# A nanobody interface on 6-O-methylguanine DNA methyltransferase

The site considered here, on 6-O-methylguanine DNA methyltransferase from the Bacteroidota/Chlorobiota group, poses a problem of mixed chemistry. Its helices present a tryptophan and small nonpolar side chains among glutamates, beside a loop of threonine, glycine and leucine. A binder must cover nonpolar surface while leaving the charged groups access to water or polar partners.

Target sequence: MAGSTSFFEQVWAVVAEIPPGRVTTYGDIAEHLGRRGAARTVGWALNEAVGTGLPCHRVVNRNGELTGRRHFETPHVMEERLRSEGVTFVGPNRVALDEHRWTPGKKNP

Starting nanobody (VHH) sequence: EVQLVESGGGVVQPGGSLRLSCAASGFRSVVLKEYWYRQAAGIERELIASISSLGNIKYVDSVKGRFTISRDNSENTMYLQMNSLRAEDTGLYYCASTRIIRRGGKLVMVDYWGQGTLVTVSS

Predicted starting complex, target first:
Amino acid sequence: MAGSTSFFEQVWAVVAEIPPGRVTTYGDIAEHLGRRGAARTVGWALNEAVGTGLPCHRVVNRNGELTGRRHFETPHVMEERLRSEGVTFVGPNRVALDEHRWTPGKKNP
Amino acid sequence: EVQLVESGGGVVQPGGSLRLSCAASGFRSVVLKEYWYRQAAGIERELIASISSLGNIKYVDSVKGRFTISRDNSENTMYLQMNSLRAEDTGLYYCASTRIIRRGGKLVMVDYWGQGTLVTVSS
Repeated sequence: MAGSTSFFEQVWAVVAEIPPGRVTTYGDIAEHLGRRGAARTVGWALNEAVGTGLPCHRVVNRNGELTGRRHFETPHVMEERLRSEGVTFVGPNRVALDEHRWTPGKKNP
Repeated sequence: EVQLVESGGGVVQPGGSLRLSCAASGFRSVVLKEYWYRQAAGIERELIASISSLGNIKYVDSVKGRFTISRDNSENTMYLQMNSLRAEDTGLYYCASTRIIRRGGKLVMVDYWGQGTLVTVSS
């Protein structure tokens, strides 16, 4: 079993790399892990890891929406953490994705 | 509990080479990022190299071009290849690992440290 890593574990490893003040998408993670179209499964992996210290709050959908917010302590926690890290919003529960996007495995300015 | 054990330290002449290993054992865990630190006598422990699970590698300037960090996921082992060693590289070398483990049915993120392996560079 040494060296074998489940898809969930691979998702967690990617999420750990997202810097404060940046966000990525479920689809970006799925594509980076070679499973384009697995964005829903990425969401399931993140829901299991909420509360661990892993920055699950930094993952949003393709439109910048905080679709995972219900899995946090309150529905406001995700937004509050993102704002405290300097992430700006373009509407209710929707981040300024163009301003804050981080793409796994790529150089991010 | 996850345990990290360094090996490969020893005495070597200036200009020589050593390969350090950091083998992990214990509870199942997910590696997020791993590190090499060193500590010379009377000095604070210094981060010298890191490798993320995504393959992002960083070095401090004093070791760039001389040291190479790598990881064998199948052996759960991280390495540090040290070439062109200098007297200033003498010190105790520690590995560290940030991992996710399951504790009491819950996932937690934990930092683990090895005990260190001594590298002495002297004529």

Residues are numbered sequentially along each chain, without an antibody numbering scheme. All structures and outcomes here are computed, and none was measured. Each round tests a change to the binder against the incumbent, the best design so far.

## CDR1 and the helix bearing Trp12

Changing valine 30 to histidine leaves predicted binding about the same. Valine rests against the target's Glu9 and Trp12, and histidine keeps these contacts while adding a hydrogen bond to Glu9. The binder's Leu32, however, loses touch with target Ala13, which may offset the gain. Valine stays.

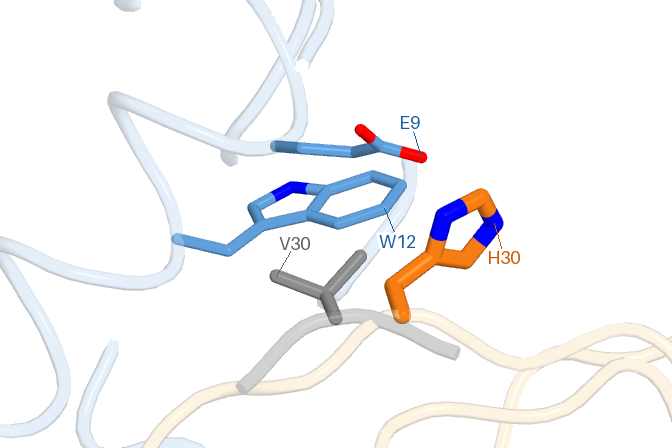
Valine 30 to histidine, with the old side chain in gray, the new one in orange, and target Glu9 and Trp12 in blue. Dashes in these pictures mark polar contacts in a single prediction; the description keeps to bonds found in a majority of the models.

With valine 30 to lysine, the nanobody is predicted to bind more weakly. Although target Glu9 offers an opposite charge, no reliable bound arrangement emerges. A charged amine may be poorly accommodated where valine meets target Trp12.

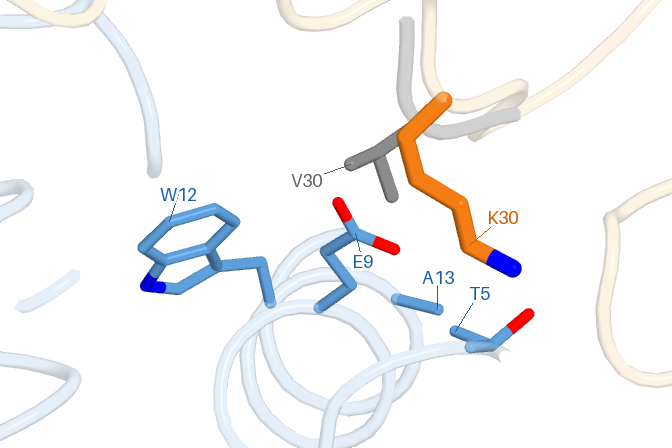
Valine 30 to lysine, with target Thr5, Glu9, Trp12 and Ala13.

Leucine 32 to tryptophan is expected to hurt greatly. Leucine lies against the target's Ala13 and Ala16, whose small side chains allow a close approach to the helix. The variant cannot be placed with confidence, so crowding by the indole ring is only an inference.

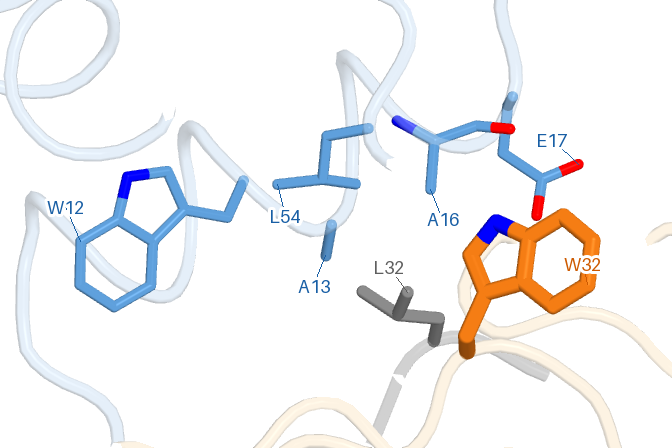
Leucine 32 to tryptophan, with target Trp12, Ala13, Ala16, Glu17 and Leu54.

## CDR3 and the loop around Gly53

Methionine 109 to arginine is predicted to weaken binding. Methionine covers target Gly53, where the absence of a side chain exposes the backbone. Arginine's position is uncertain, but its strongly hydrated tip would plausibly be costly to bury there.

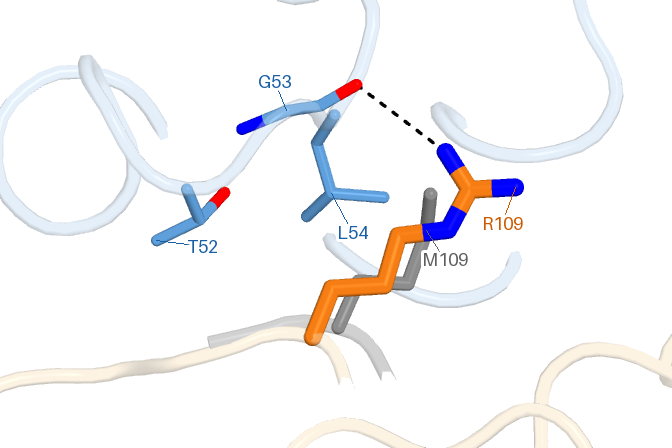
Methionine 109 to arginine, with target Thr52, Gly53 and Leu54.

The next round, methionine 109 to asparagine, gives a design predicted to bind far more weakly. Again there is no dependable geometry to inspect. Both replacements are more polar than methionine, which suggests that the surface at target Gly53 prefers a nonpolar partner.

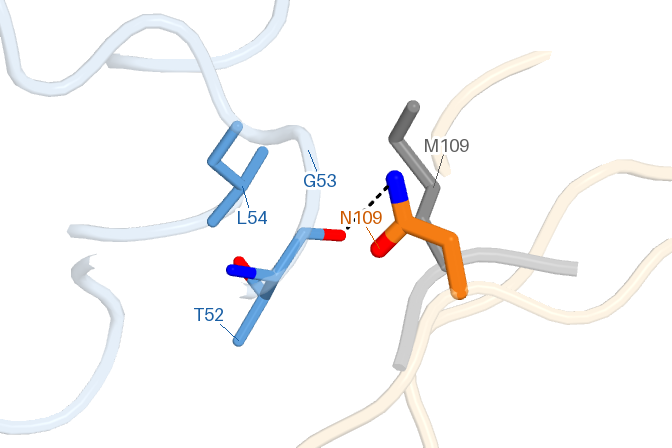
Methionine 109 to asparagine, with target Thr52, Gly53 and Leu54.

## CDR1 and the helix alanines

Valine 30 to methionine is expected to make little difference. The longer side chain still meets target Glu9 and exchanges contact with Trp12 for Ala13. Taken with histidine and lysine, this suggests that position 30 tolerates new shapes more readily than a full positive charge.

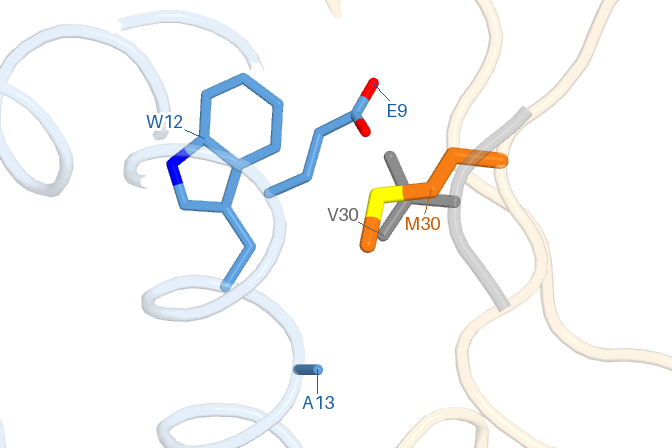
Valine 30 to methionine, with target Glu9, Trp12 and Ala13.

Changing leucine 32 to alanine is expected to hurt. A methyl group probably cannot fill the space that leucine occupies against target Ala13 and Ala16, although the modelled complex is too uncertain to confirm a gap.

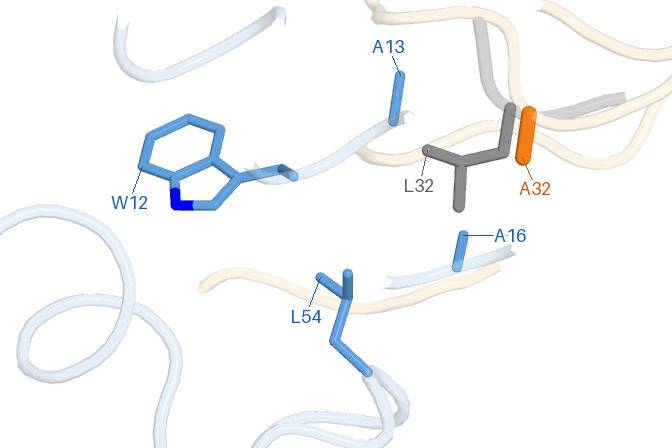
Leucine 32 to alanine, with target Trp12, Ala13, Ala16 and Leu54.

Leucine 32 to tyrosine yields much weaker predicted binding. No well-defined arrangement replaces leucine's fit against the target alanines. The position appears to select for size and shape, with a small side chain costly and bulky aromatics costlier still.

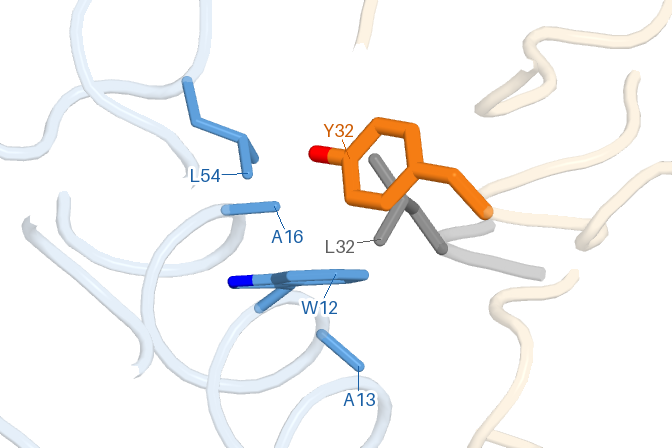
Leucine 32 to tyrosine, with target Trp12, Ala13, Ala16 and Leu54.

## The target's Glu48 and Glu9

Arginine 102 to glutamine, in CDR3, leaves predicted binding essentially unchanged. Arginine forms a salt bridge with target Glu48, whereas glutamine has no lasting contact with the target. The bridge may contribute little, as is common when water competes for both charges.

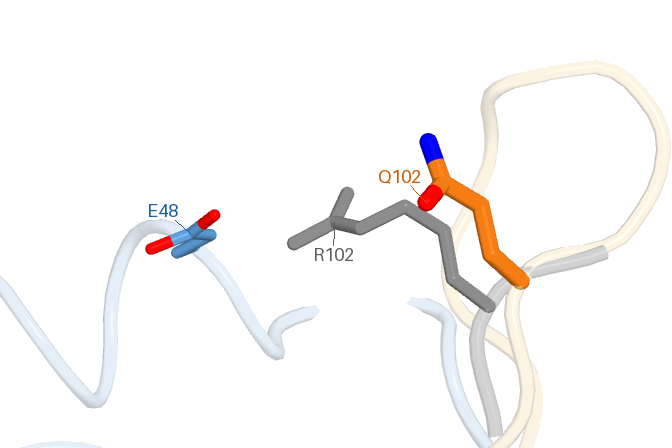
Arginine 102 to glutamine, with target Glu48.

Arginine 102 to tyrosine is also expected to be neutral. A hydrogen bond to target Glu48 replaces the salt bridge, supporting the view that this position does not need a charge. The starting design remains the incumbent.

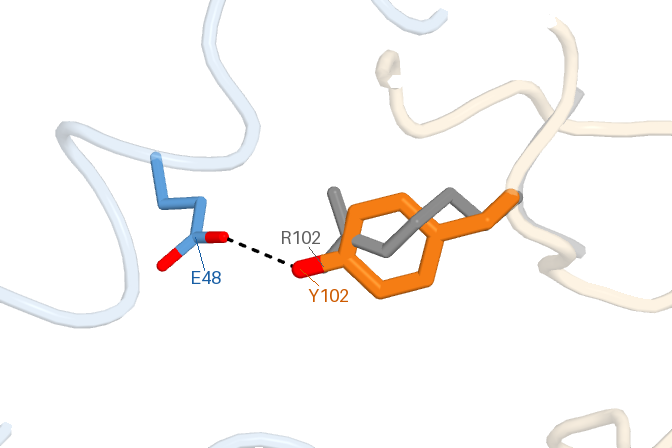
Arginine 102 to tyrosine, with target Glu48.

With arginine 28 to tyrosine, in CDR1, the nanobody is predicted to bind more tightly. Arginine has no settled partner on the target, but tyrosine both lies against Glu9 and hydrogen-bonds to it. Its rigid ring may cover the glutamate's carbon chain while holding a polar group in place. The variant becomes the incumbent.

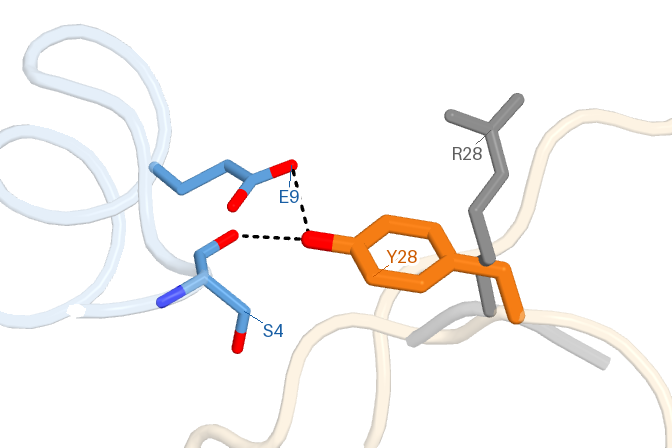
Arginine 28 to tyrosine, with target Ser4 and Glu9.

## CDR3 at Trp12 and CDR2 at Glu17

Isoleucine 100 to leucine is expected to help. Isoleucine touches target Trp12 and Leu54, while leucine retains only Trp12. Elsewhere, binder Ser52 gains a hydrogen bond to target Glu17, binder Leu107 and Met109 reach target Thr52, and Leu107 leaves target Glu48. Moving the side chain's branch point may therefore let the wider interface settle more favorably. Leu100 is carried forward with Tyr28.

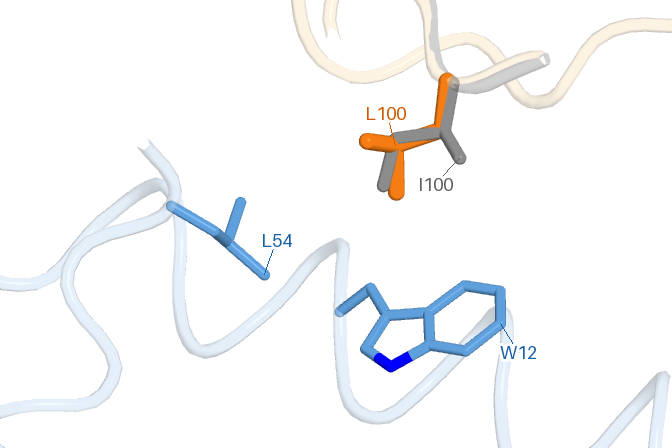
Isoleucine 100 to leucine, with target Trp12 and Leu54.

Asparagine 56 to tyrosine, in CDR2, is predicted to bind about as tightly as the incumbent. Asparagine only grazes target Glu17, whereas tyrosine lies against the target's Glu17, Trp102 and Gly105 and hydrogen-bonds to the Gly105 backbone. Losses elsewhere may cancel these gains: binder Ser52 gives up its bond to Glu17, and binder Met109 leaves target Thr52. Asparagine is retained.

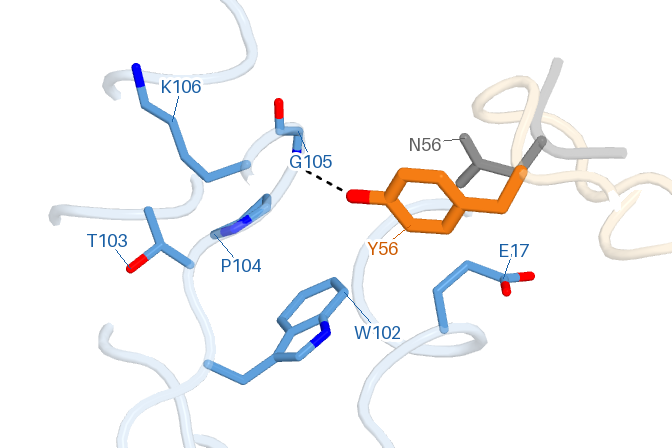
Asparagine 56 to tyrosine, with target Glu17 and the segment from Trp102 to Lys106.

Leucine 107 to lysine is expected to hurt severely. Leucine sits among the target's Trp12, Ala49 and Thr52. Of these, lysine keeps only Trp12, and it forms a salt bridge with target Glu48 as binder Arg102 loses its own. Binder Leu100 gains contact with target Thr52 and Leu54, while binder Met109 trades its packing against Thr52 for a hydrogen bond between their backbones. The likely cost is nonpolar coverage, surrendered for an ion pair that merely replaces another. Leucine stays.

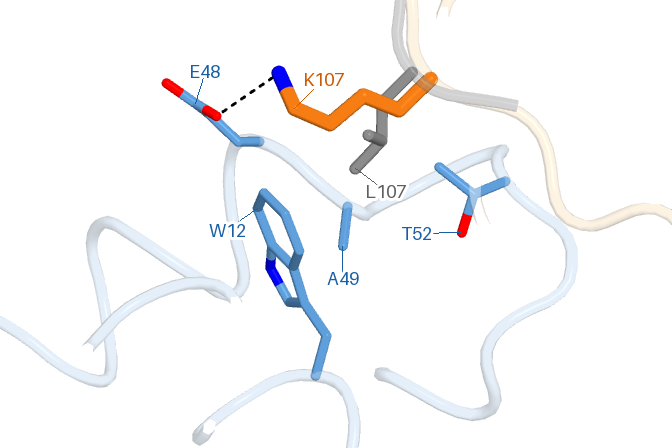
Leucine 107 to lysine, with target Trp12, Glu48, Ala49 and Thr52.

Changing serine 52 to tyrosine gives tighter predicted binding. Serine's hydrogen bond to target Glu17 gives way to a ring lying across Ala16 and Glu17, and binder Leu32 gains contact with target Trp12 and Leu54. Broader coverage of the helix plausibly outweighs the lost bond. Tyr52 joins the incumbent.

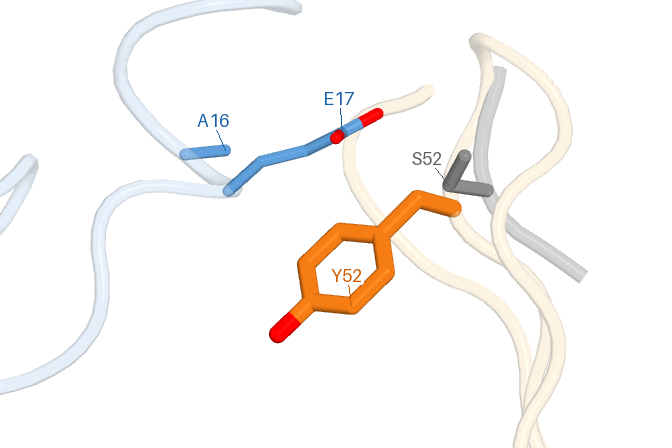
Serine 52 to tyrosine, with target Ala16 and Glu17.

## CDR3 and the loop from Thr52 to Leu54

Methionine 109 to asparagine, tested in this incumbent, is again predicted to weaken binding greatly. Methionine now spans target Thr52, Gly53 and Leu54, whereas asparagine touches only Thr52 and hydrogen-bonds to its backbone. That bond apparently cannot repay the loss of a long nonpolar side chain across the loop, and methionine is kept.

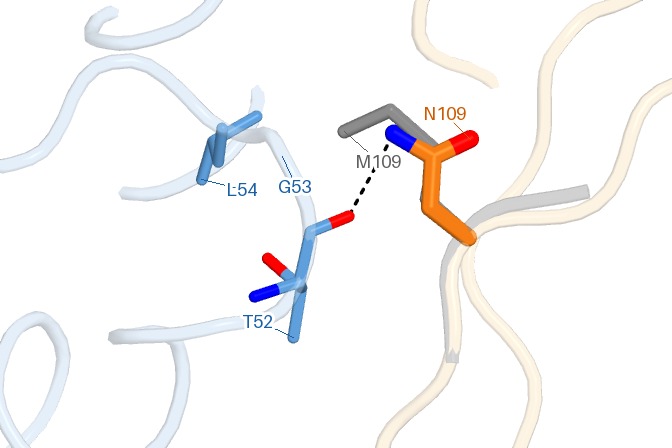
Methionine 109 to asparagine, beside target Thr52, Gly53 and Leu54.

## The interface as a whole

The best design combines arginine 28 to tyrosine, serine 52 to tyrosine and isoleucine 100 to leucine. It is predicted to bind far more tightly than the start, and its interface is modelled with confidence.

Its sequence is: EVQLVESGGGVVQPGGSLRLSCAASGFYSVVLKEYWYRQAAGIERELIASIYSLGNIKYVDSVKGRFTISRDNSENTMYLQMNSLRAEDTGLYYCASTRLIRRGGKLVMVDYWGQGTLVTVSS

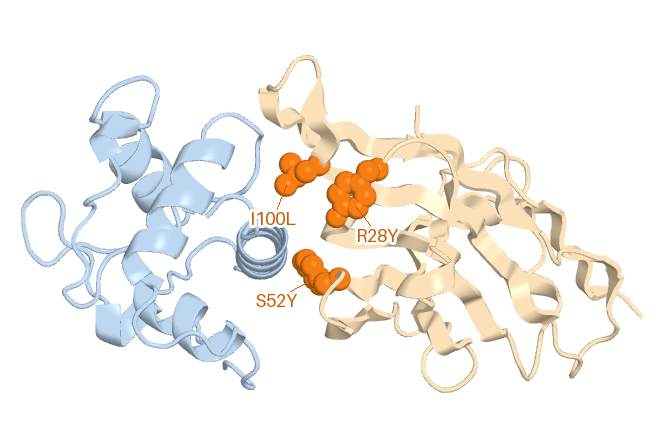
The final complex, with the target in pale blue, the binder in pale orange, and side chains that differ from the start as orange spheres.

The predictions favor a fitted, nonpolar center. Binder leucines at 32, 100 and 107 gather around target Trp12, Met109 covers the adjacent target loop, and the binder's own Leu54, which was not varied, meets target Ala13 and Val14. Toward the edges, they favor tyrosines at 28 and 52, lying against target Glu9 and Glu17 respectively. Binder positions 30, 56 and 102 accept some variety without a predicted gain.

The predictions disfavor either shrinking position 32 or giving it a bulky aromatic ring, placing lysine at 30 or 107, and putting polar or charged side chains at 109. Although the site carries several glutamates, no added positive charge improves predicted binding, and a new hydrogen bond or salt bridge appears to be poor compensation for lost nonpolar contact.